# Variants of a helical minibinder against a tail completion protein

The target was a tail completion protein, or possibly one domain of it: MTLVETMENLAEFLRETVSEYSSEQPSGKKPVAVYAGYPPVAISSEEGPSFIYALATDFTDAQEEPYGTVKVEIGFSVYDENKEDGWRSLFNLMEHVRQALLKHRCIAGRSSLVLPLKGAVSDSQPFPQWEGKITASYTIGQPTEVGINYDGF

The starting design was an 85-residue minibinder: SILREGLIKIMKPLQKFLENDTVENLDEVKQAAKETFALFKANGYSRKEFFEFFHVALQSNKDEFGFDEENIENGLAIAGEATKQ

Co-folded model of the target and the binder:
């Protein structure tokens, strides 16, 4: 699975995850948008103001390992105009995603979560947006060496 | 041989995990990989040699277990994580 495919597959999993979460929310709330890679520069008025993105930030093929790893930043931007309790909307969504990632250890049957899973929230928040991130590492495949014949095992 | 049987022993847990990706099923794959790697080490094989044989075993048995190439890559990765020191 390529780096782009990893971001796309993780975004699809997250999209399914937050769709289920959103369906249990009070009616009238817009769904949380999910982006593979960088979020768009401008968000249309037809989309909800809350979003998640999945961006590969580091990738490694270590010596003597039969696999690579990719580190993905799962960024959260949650809109809530409640000055006193709006932060809860961020943490509730991040926890929902945290639980889903820990419960389902594989994306698309092809890449597996490598612990640790790390979360962080900003020291300052651009109210009424509340921002946080989860950093998750996943395994990725390596090409087969040229000239190795597997037919005769 | 006992080594070949050990490699094949990883494959049913892997198939189960690929069908249902729970923590419990992942842990079964990891445990089977650790046990078979320990057997390879006891017989004088390096970690690199273990993975070469495991890769060959996965390819040879892929049709029986319904593995595509990315499933094989994932199996190698799970075993790689499980056998890190």
């Amino acid at each position: 699975m390529t780096l782009v495919e990893t971001m796309e597959n993780l975004a699809e999993f997250l999209r399914e995850t937050v769709s289920e979460y959103s369906s249990e929310q009070p009616s009238g709330k817009k769904p949380v948008a999910v982006y593979a890679g960088y979020p768009p520069v401008a968000i249309s008025s037809e989309e909800g103001p809350s979003f998640i993105y999945a961006l590969a930030t580091d990738f490694t093929d270590a010596q003597e390992e039969p696999y690579g790893t990719v580190k993905v930043e799962i960024g959260f931007s949650v809109y809530d105009e409640n000055k006193e309790d709006g932060w809860r909307s961020l943490f509730n969504l991040m926890e929902h995603v945290r639980q889903a990632l820990l419960k389902h250890r594989c994306i698309a049957g092809r890449s597996s979560l490598v612990l640790p899973l790390k979360g962080a929230v900003s020291d300052s928040q651009p109210f009424p947006q509340w921002e946080g991130k989860i950093t998750a590492s996943y395994t990725i495949g390596q090409p087969t060496e040229v000239g190795i014949n597997y037919d005769g095992f | 041989s006992i080594l070949r049987e050990g490699l094949i022993k990883i494959m049913k847990p892997l198939q189960k995990f690929l069908e249902n990706d729970t923590v419990e099923n992942l842990d079964e794959v990891k445990q089977a990989a650790k046990e078979t790697f320990a057997l390879f080490k006891a017989n004088g094989y390096s970690r690199k040699e273990f993975f070469e044989f495991f890769h060959v075993a996965l390819q040879s048995n892929k049709d029986e277990f319904g593995f595509d190439e990315e499933n094989i890559e994932n199996g190698l990765a799970i075993a790689g994580e499980a056998t890190k020191q």

Every structure and binding outcome described here was computed, and none was measured.

The binder's four helices lay mostly against target loops. Binder Phe17, Asp21, Val23 and Leu26 gathered around target His104, Arg105 and Cys106, while binder Asp68 and Glu70 formed salt bridges with target Arg110. Helix 4 continued past target Ser112 toward Tyr67 and Val114. Helices 1 and 3 met the target's C-terminal stretch, including Tyr150 and Phe153.

## 1. Glutamate 81 to leucine

Binder Glu81, in helix 4, lay against target Tyr67 and Val114 and hydrogen-bonded to the tyrosine. Introduced into the starting design, leucine produced a large gain in predicted binding, and this variant became the working design.

Leu81 kept both neighbours without the hydrogen bond, and binder Arg4 gained contact with target Phe153. The largely nonpolar patch probably suited a hydrocarbon better than a carboxylate, which is costly to withdraw from water.

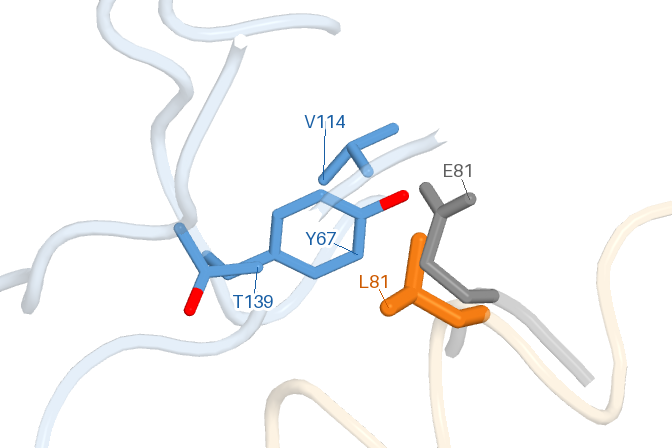
Glutamate 81 to leucine near target Tyr67, Val114 and Thr139, with the old side chain gray, the new one orange and target residues blue. In every panel, a dashed line is a polar contact in that particular model; a bond that most other predictions lack is treated as absent in the text.

## 2. Arginine 4 to phenylalanine, aspartate 21 to leucine

Binder Arg4, in helix 1, touched target Phe153, and the binder's loop residue Asp21 hydrogen-bonded to target His104 and the backbone of Arg105 and Cys106. The computed outcome was a greatly destabilized complex.

Neither new residue held a steady contact, and binder Leu3 and Phe17 lost theirs. Leucine's lack of side-chain hydrogen bonds was a plausible cause, though this variant did not separate the replacements.

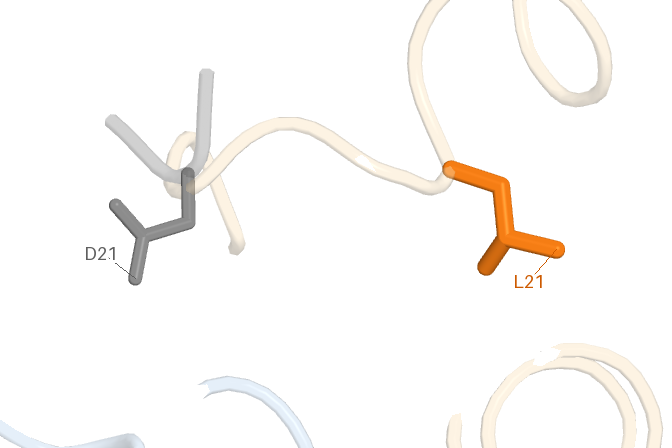
Aspartate 21 to leucine, with the old binder laid onto the new pose and no target residue close enough to draw.

## 3. Serine 60 to glutamine

Binder Ser60, in helix 3, had no lasting contact with the target. Predicted binding was examined for the glutamine variant, and the result was near parity with the working design, which was retained.

Gln60 reached target Tyr150, and binder Glu52 and Val56 gained contacts nearby. These additions brought no evident benefit.

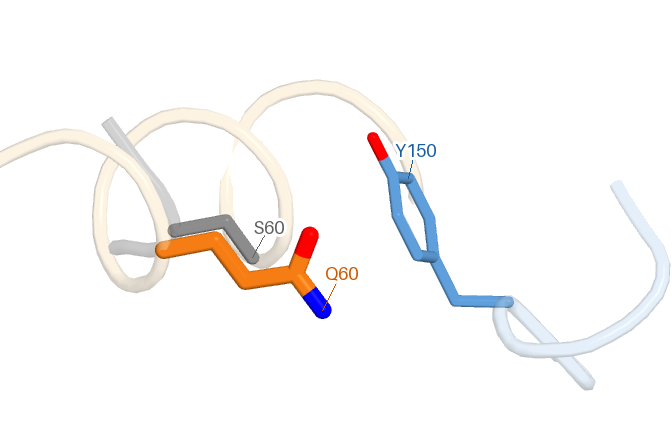
Serine 60 to glutamine beside target Tyr150.

## 4. Threonine 22 to valine, phenylalanine 51 to aspartate, glutamate 70 to glutamine, glutamate 73 to isoleucine

Binder Thr22 grazed target Lys103, Phe51 rested on target Pro66, Glu70 paired with target Arg110, and Glu73 touched target Gly141. With these replacements, predicted binding went down sharply.

The variant could not be placed reliably on the target. Putting a charge beside the proline and removing a salt bridge may both have hurt.

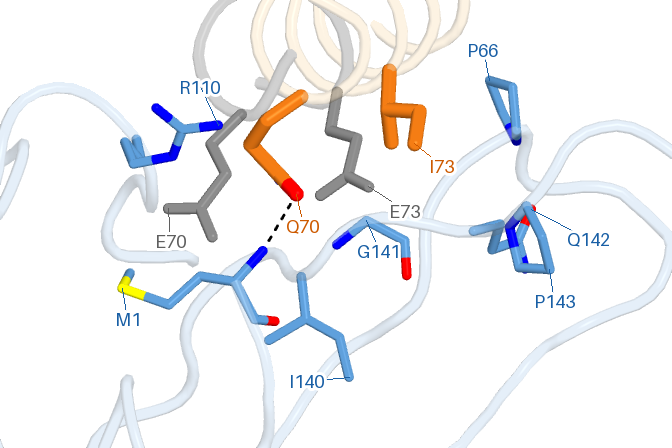
Glutamate 70 to glutamine and glutamate 73 to isoleucine, with target Met1, Pro66, Arg110 and Gly141 among the residues drawn.

## 5. Aspartate 21 to leucine, leucine 81 to methionine

Binder Asp21 held the target's His104 loop, and binder Leu81 covered target Tyr67 and Val114. The pair was logged, and predicted affinity worsened greatly.

Met81 kept target Tyr67 and exchanged Val114 for Thr139. Leu21 again disengaged, along with binder Leu3 and Phe17. The repeated pattern implicated position 21 and left methionine's own effect unknown.

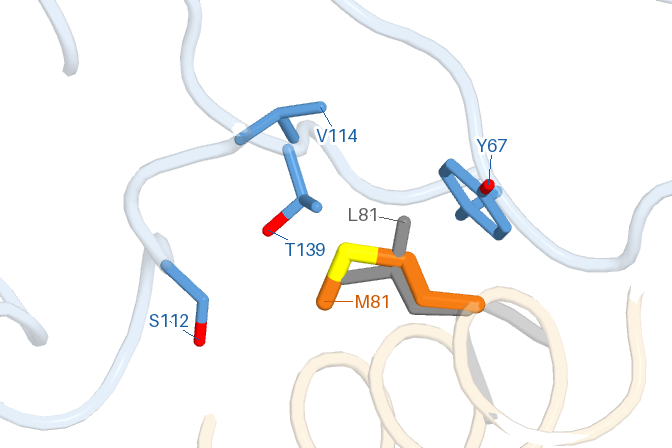
Leucine 81 to methionine among target Tyr67, Ser112, Val114 and Thr139.

## 6. Valine 23 to aspartate, leucine 26 to glutamate, glutamate 70 to tryptophan, leucine 76 to phenylalanine

Binder Val23 and Leu26, in helix 2, lay against target Arg105. Binder Glu70 paired with target Arg110, and Leu76 brushed target Pro66. The model indicated a much weaker interface.

Asp23 and Glu26 both formed salt bridges with target Arg105, and Phe76 settled against target Pro66. Trp70 touched target Met1 and Arg110 but could not pair by charge. The new bridges perhaps failed to repay the loss of that pairing and of the nonpolar surface beside Arg105.

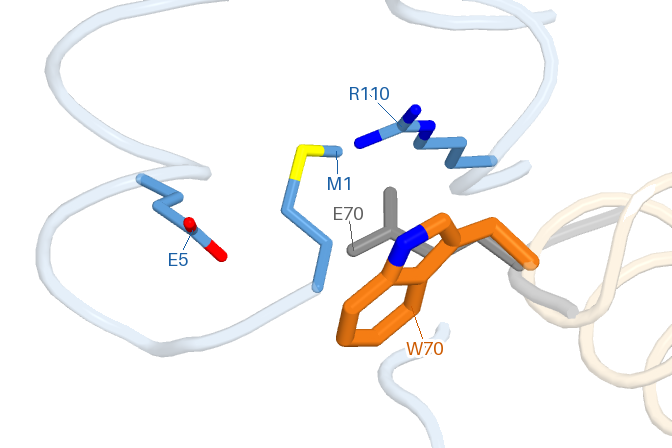
Glutamate 70 to tryptophan near target Met1, Glu5 and Arg110.

## 7. Arginine 4 to lysine, phenylalanine 17 to aspartate, phenylalanine 40 to leucine, valine 56 to isoleucine

Binder Arg4 and Phe40 touched target Phe153, Phe17 lay on target Arg105 and Cys106, and Val56 met target Tyr150. Introduced into the working design, the replacements produced a large loss in predicted binding.

Lys4 kept target Phe153, and Ile56 touched both target rings. Asp17 and Leu40 made no steady contact, and binder Asp21 lost its hold on target His104. An acid at position 17 may have unsettled the neighbouring loop, though it was not tested alone.

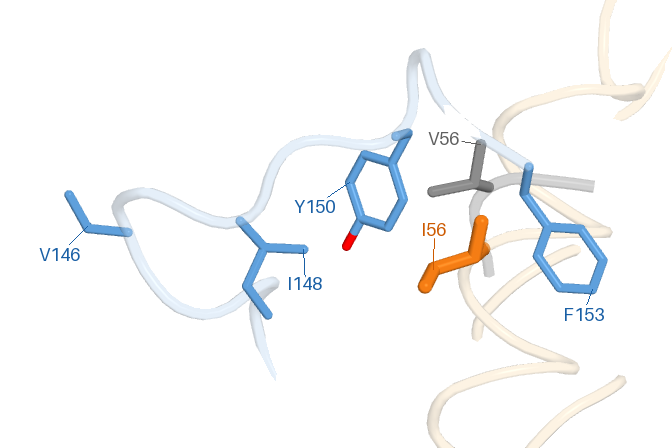
Valine 56 to isoleucine among target Val146, Ile148, Tyr150 and Phe153.

## 8. Arginine 4 to phenylalanine

Binder Arg4, which leaned on target Phe153, was now replaced alone. The computed outcome was a complex of essentially unchanged stability, and the working design stood.

Phe4 had no lasting target contact, so the arginine's contact appeared dispensable. This pointed to Leu21 as the source of the loss in variant 2.

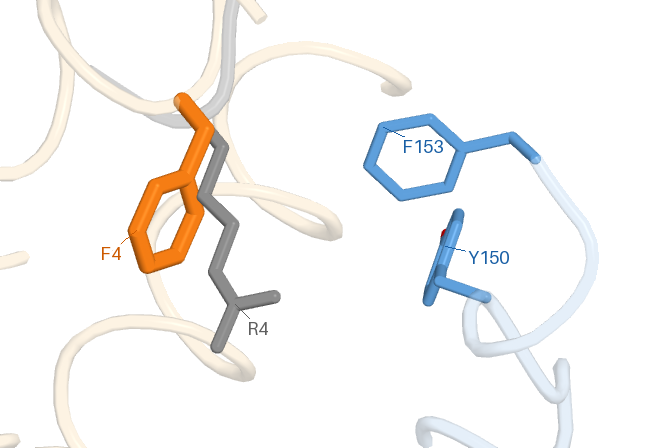
Arginine 4 to phenylalanine with target Tyr150 and Phe153.

## 9. Aspartate 21 to asparagine, valine 56 to lysine

Binder Asp21 hydrogen-bonded along target His104 to Cys106, and binder Val56 touched target Tyr150. When predicted binding was examined, the result was a large loss relative to the working design.

Asn21 still bonded to the target backbone through its side chain, but lost the bond to target His104 and the backbone pairing with Arg105. Lys56 bonded to the backbone of target Tyr150, and binder Lys48 paired with target Glu145. Either neutralizing position 21 or putting a charge beside nonpolar residues could have been responsible.

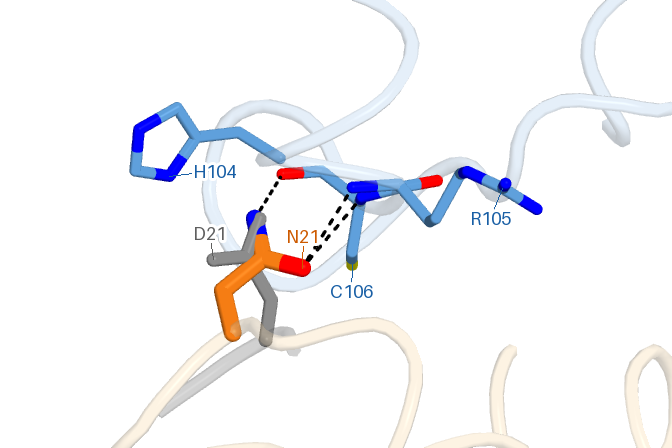
Aspartate 21 to asparagine at target His104, Arg105 and Cys106.

## 10. Phenylalanine 17 to glutamate, serine 60 to phenylalanine

Binder Phe17 covered target Arg105 and Cys106, whereas binder Ser60 had no steady partner. Predicted binding went far down with this pair.

No dependable arrangement of the complex emerged. As in variant 7, an acid had replaced the ring at position 17, suggesting a need for nonpolar contact there, although the bulk of Phe60 could also have mattered.

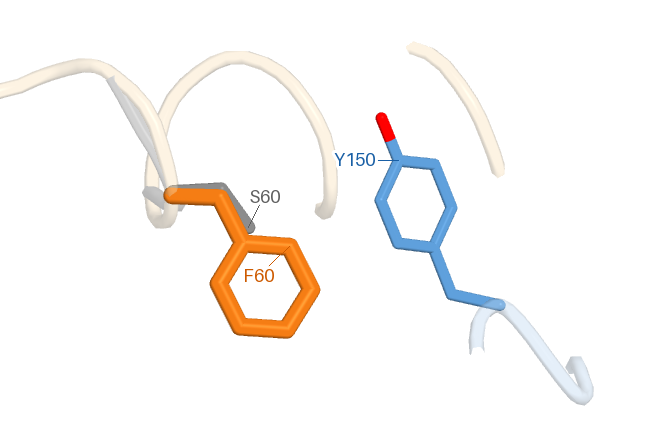
Serine 60 to phenylalanine near target Tyr150, with the variant laid onto the earlier design's pose.

## 11. Leucine 3 to methionine, leucine 26 to lysine

Binder Leu3 touched target Phe153, and binder Leu26 rested against target Arg105. Once the replacements were logged, expected affinity had worsened greatly.

The binder's placement was too uncertain for contacts to be read. Repulsion between Lys26 and target Arg105 was a reasonable suspect, but Met3 could not be cleared.

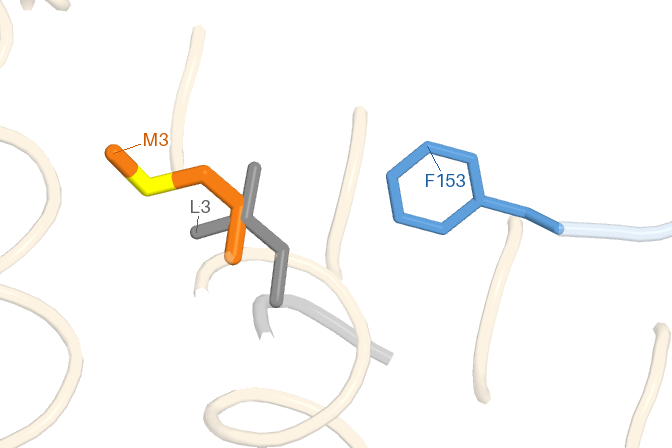
Leucine 3 to methionine beside target Phe153.

## 12. Leucine 76 to methionine

Binder Leu76, in helix 4, only skimmed target Pro66. According to the model, methionine left the interface about as strong as before, and it was not carried forward.

Met76 made fuller contact with the proline, and binder Glu52 engaged target Val146 through Ile148. The contacts did not explain the lack of gain.

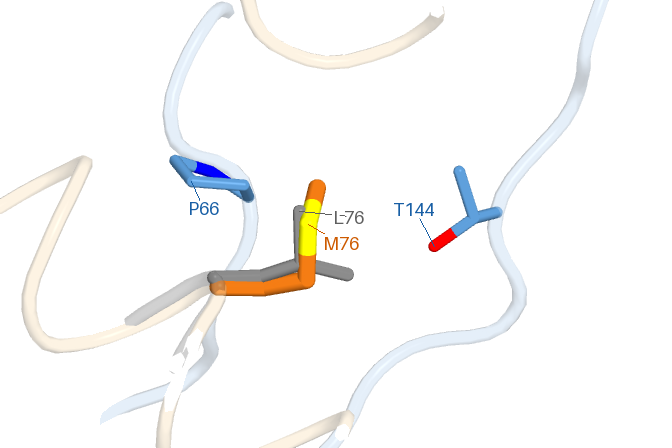
Leucine 76 to methionine near target Pro66 and Thr144.

## 13. Aspartate 21 to asparagine

Binder Asp21, hydrogen-bonded to the target's His104 loop, was the only residue changed. Introduced into the working design, asparagine produced a large loss in predicted binding.

Asn21 lost the same bonds as in variant 9, and binder Phe17 slipped off target Arg105. Asparagine is about aspartate's size but neutral, with a hydrogen-bond donor in place of one acceptor. This loop therefore seemed to favor the carboxylate itself.

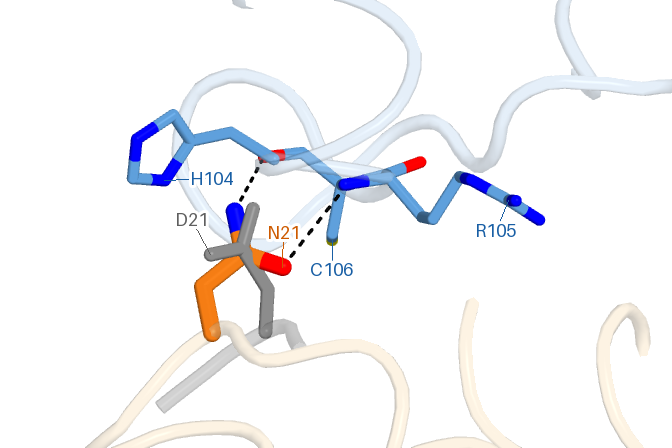
Aspartate 21 to asparagine beside target His104, Arg105 and Cys106.

## 14. Phenylalanine 53 to lysine, glutamate 70 to aspartate

Binder Phe53, in helix 3, touched target Phe153. Binder Glu70 paired with target Arg110 but sat near the like charge of target Glu5. Examination of predicted binding showed rough parity with the working design, and neither replacement was kept.

Lys53 lay against target Tyr150 and Phe153, presumably through its hydrocarbon stem. Asp70 kept the salt bridge without the close approach to Glu5. The replacements were either both neutral or offset each other.

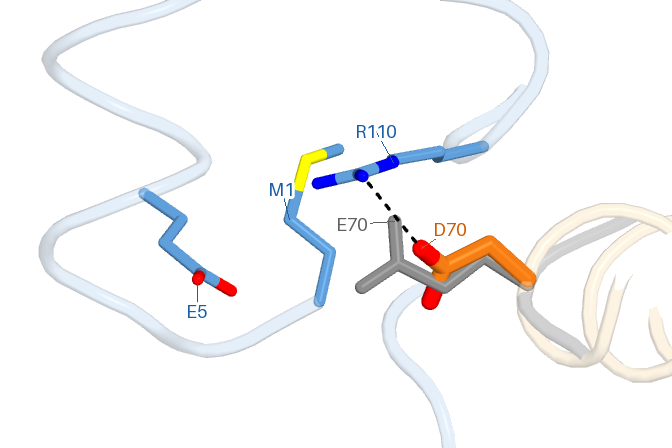
Glutamate 70 to aspartate near target Met1, Glu5 and Arg110.

## 15. Glutamate 70 to aspartate, glutamate 73 to aspartate

In helix 4, binder Glu70 bridged to target Arg110 and Glu73 touched target Gly141. With both acids shortened, predicted binding went up, and this variant became the working design.

Asp70 kept the bridge and touched target Met1, while Asp73 stayed on target Gly141. Shorter acids may have fitted this surface better. Comparison with variant 14 hinted at a role for Asp73, but Lys53 could have masked a benefit from Asp70 there.

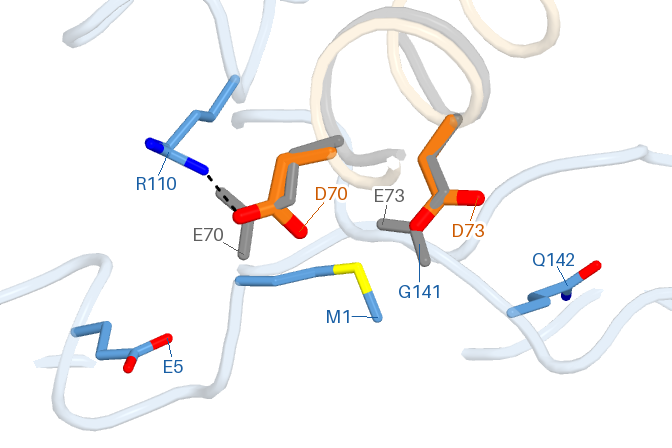
Glutamates 70 and 73 to aspartate, with target Met1, Glu5, Arg110, Gly141 and Gln142.

## 16. Phenylalanine 17 to leucine, histidine 55 to tyrosine, valine 56 to phenylalanine, alanine 57 to valine

Binder Phe17 lay on target Arg105 and Cys106. In binder helix 3, His55 touched target Thr144, Val56 met target Val146 and Tyr150, and Ala57 grazed that tyrosine. The set was logged, and predicted affinity improved, so all four replacements entered the working design.

Leu17 kept target Cys106, Tyr55 spanned target Thr144 and Val146, Phe56 met target Tyr150 and Phe153, and Val57 brushed the latter. Binder Glu52 gained a backbone hydrogen bond to target Tyr150. Binder Asp21 now bonded to target His104 through its own backbone and lost its backbone pairing with Arg105. Fuller coverage of the target's C-terminal stretch may have helped, but no single replacement could be credited.

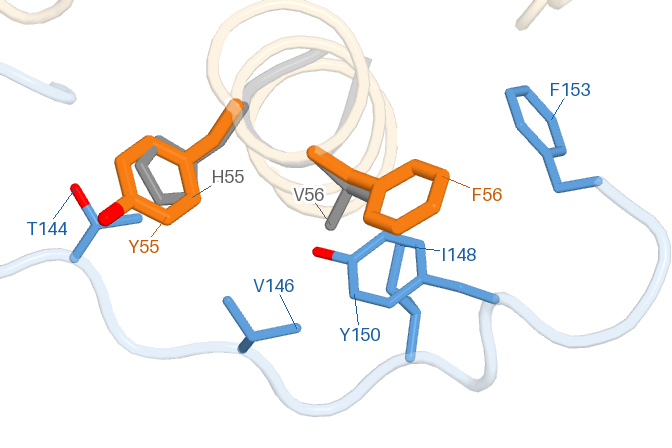
Valine 56 to phenylalanine and histidine 55 to tyrosine along target Thr144, Val146, Ile148, Tyr150 and Phe153.

## 17. Phenylalanine 56 to valine

Binder Phe56, which touched target Tyr150 and Phe153, was returned to valine. The modelled interface remained about as strong, and the working design kept phenylalanine.

Val56 met target Val146 and Tyr150, binder Glu49 reached target Ile148, and binder Glu52 lost its new backbone bond. The ring was apparently not needed for the preceding gain.

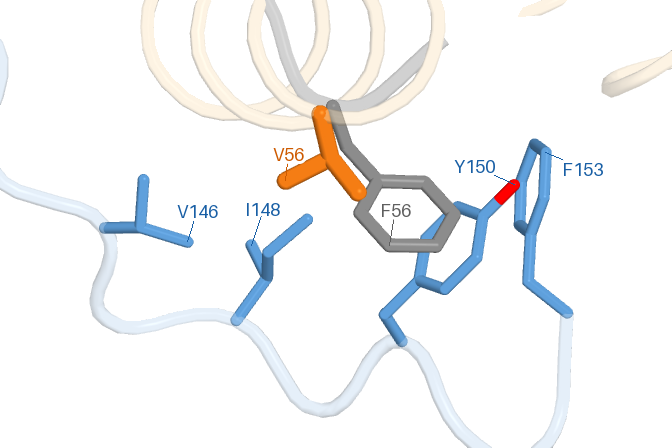
Phenylalanine 56 to valine among target Val146, Ile148, Tyr150 and Phe153.

## 18. Arginine 4 to tryptophan, aspartate 68 to methionine

Binder Arg4 touched target Phe153, and the binder's loop residue Asp68 formed a salt bridge with target Arg110. The model showed the replacements weakening the interface greatly.

Neither new residue held a target contact. Binder Glu52 lost its bond to target Tyr150, and binder Asp70 left target Met1. Because position 4 had tolerated phenylalanine, the missing salt bridge was the likelier cause, though tryptophan was not tested alone.

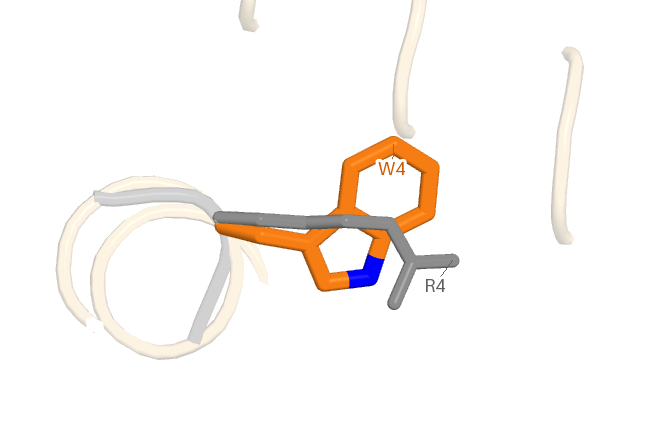
Arginine 4 to tryptophan, with the old binder laid onto the new pose and no target residue near enough to show.

## What the predictions favor

Variant 16 ranked highest overall: SILREGLIKIMKPLQKLLENDTVENLDEVKQAAKETFALFKANGYSRKEFFEFFYFVLQSNKDEFGFDEDNIDNGLAIAGLATKQ

It carried Leu81, Asp70, Asp73, Leu17, Tyr55, Phe56 and Val57. Its predicted binding was far better than the starting design's, and its interface was modelled with confidence.

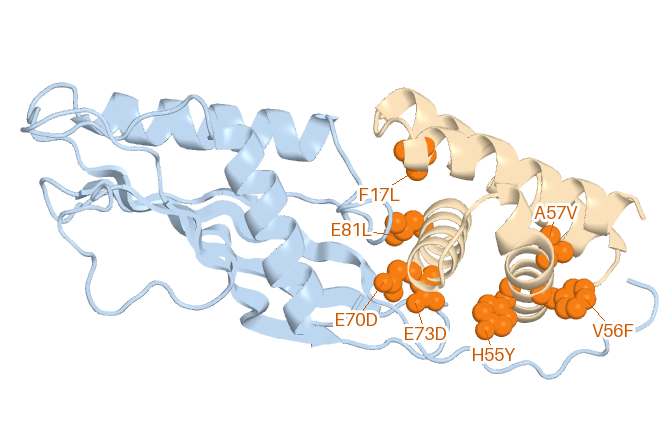
The whole final complex, with the target pale blue, the binder pale orange and side chains that differ from the start as orange spheres.

The clearest preferences, each isolated by a single replacement, were for leucine at binder position 81, against target Tyr67 and Val114, and aspartate at position 21, against target His104 to Cys106. Combined replacements suggested nonpolar residues at binder positions 17, 23 and 26 around target Arg105 and Cys106, and acids at 68 and 70 facing target Arg110. Aspartates at 70 and 73 were favored as a pair. Along the target's C-terminal stretch, the best design offered aromatic and nonpolar side chains, with valine or phenylalanine serving about equally at binder position 56.

The predictions argued against replacing binder Asp21, even with asparagine. Less directly, they argued against charges at binder positions 17, 23, 26 and 51, and against removing the acids facing target Arg110. Extra contacts from binder positions 60 and 76 earned no evident gain, so the predictions favored matching the chemistry of each patch over simply adding contacts.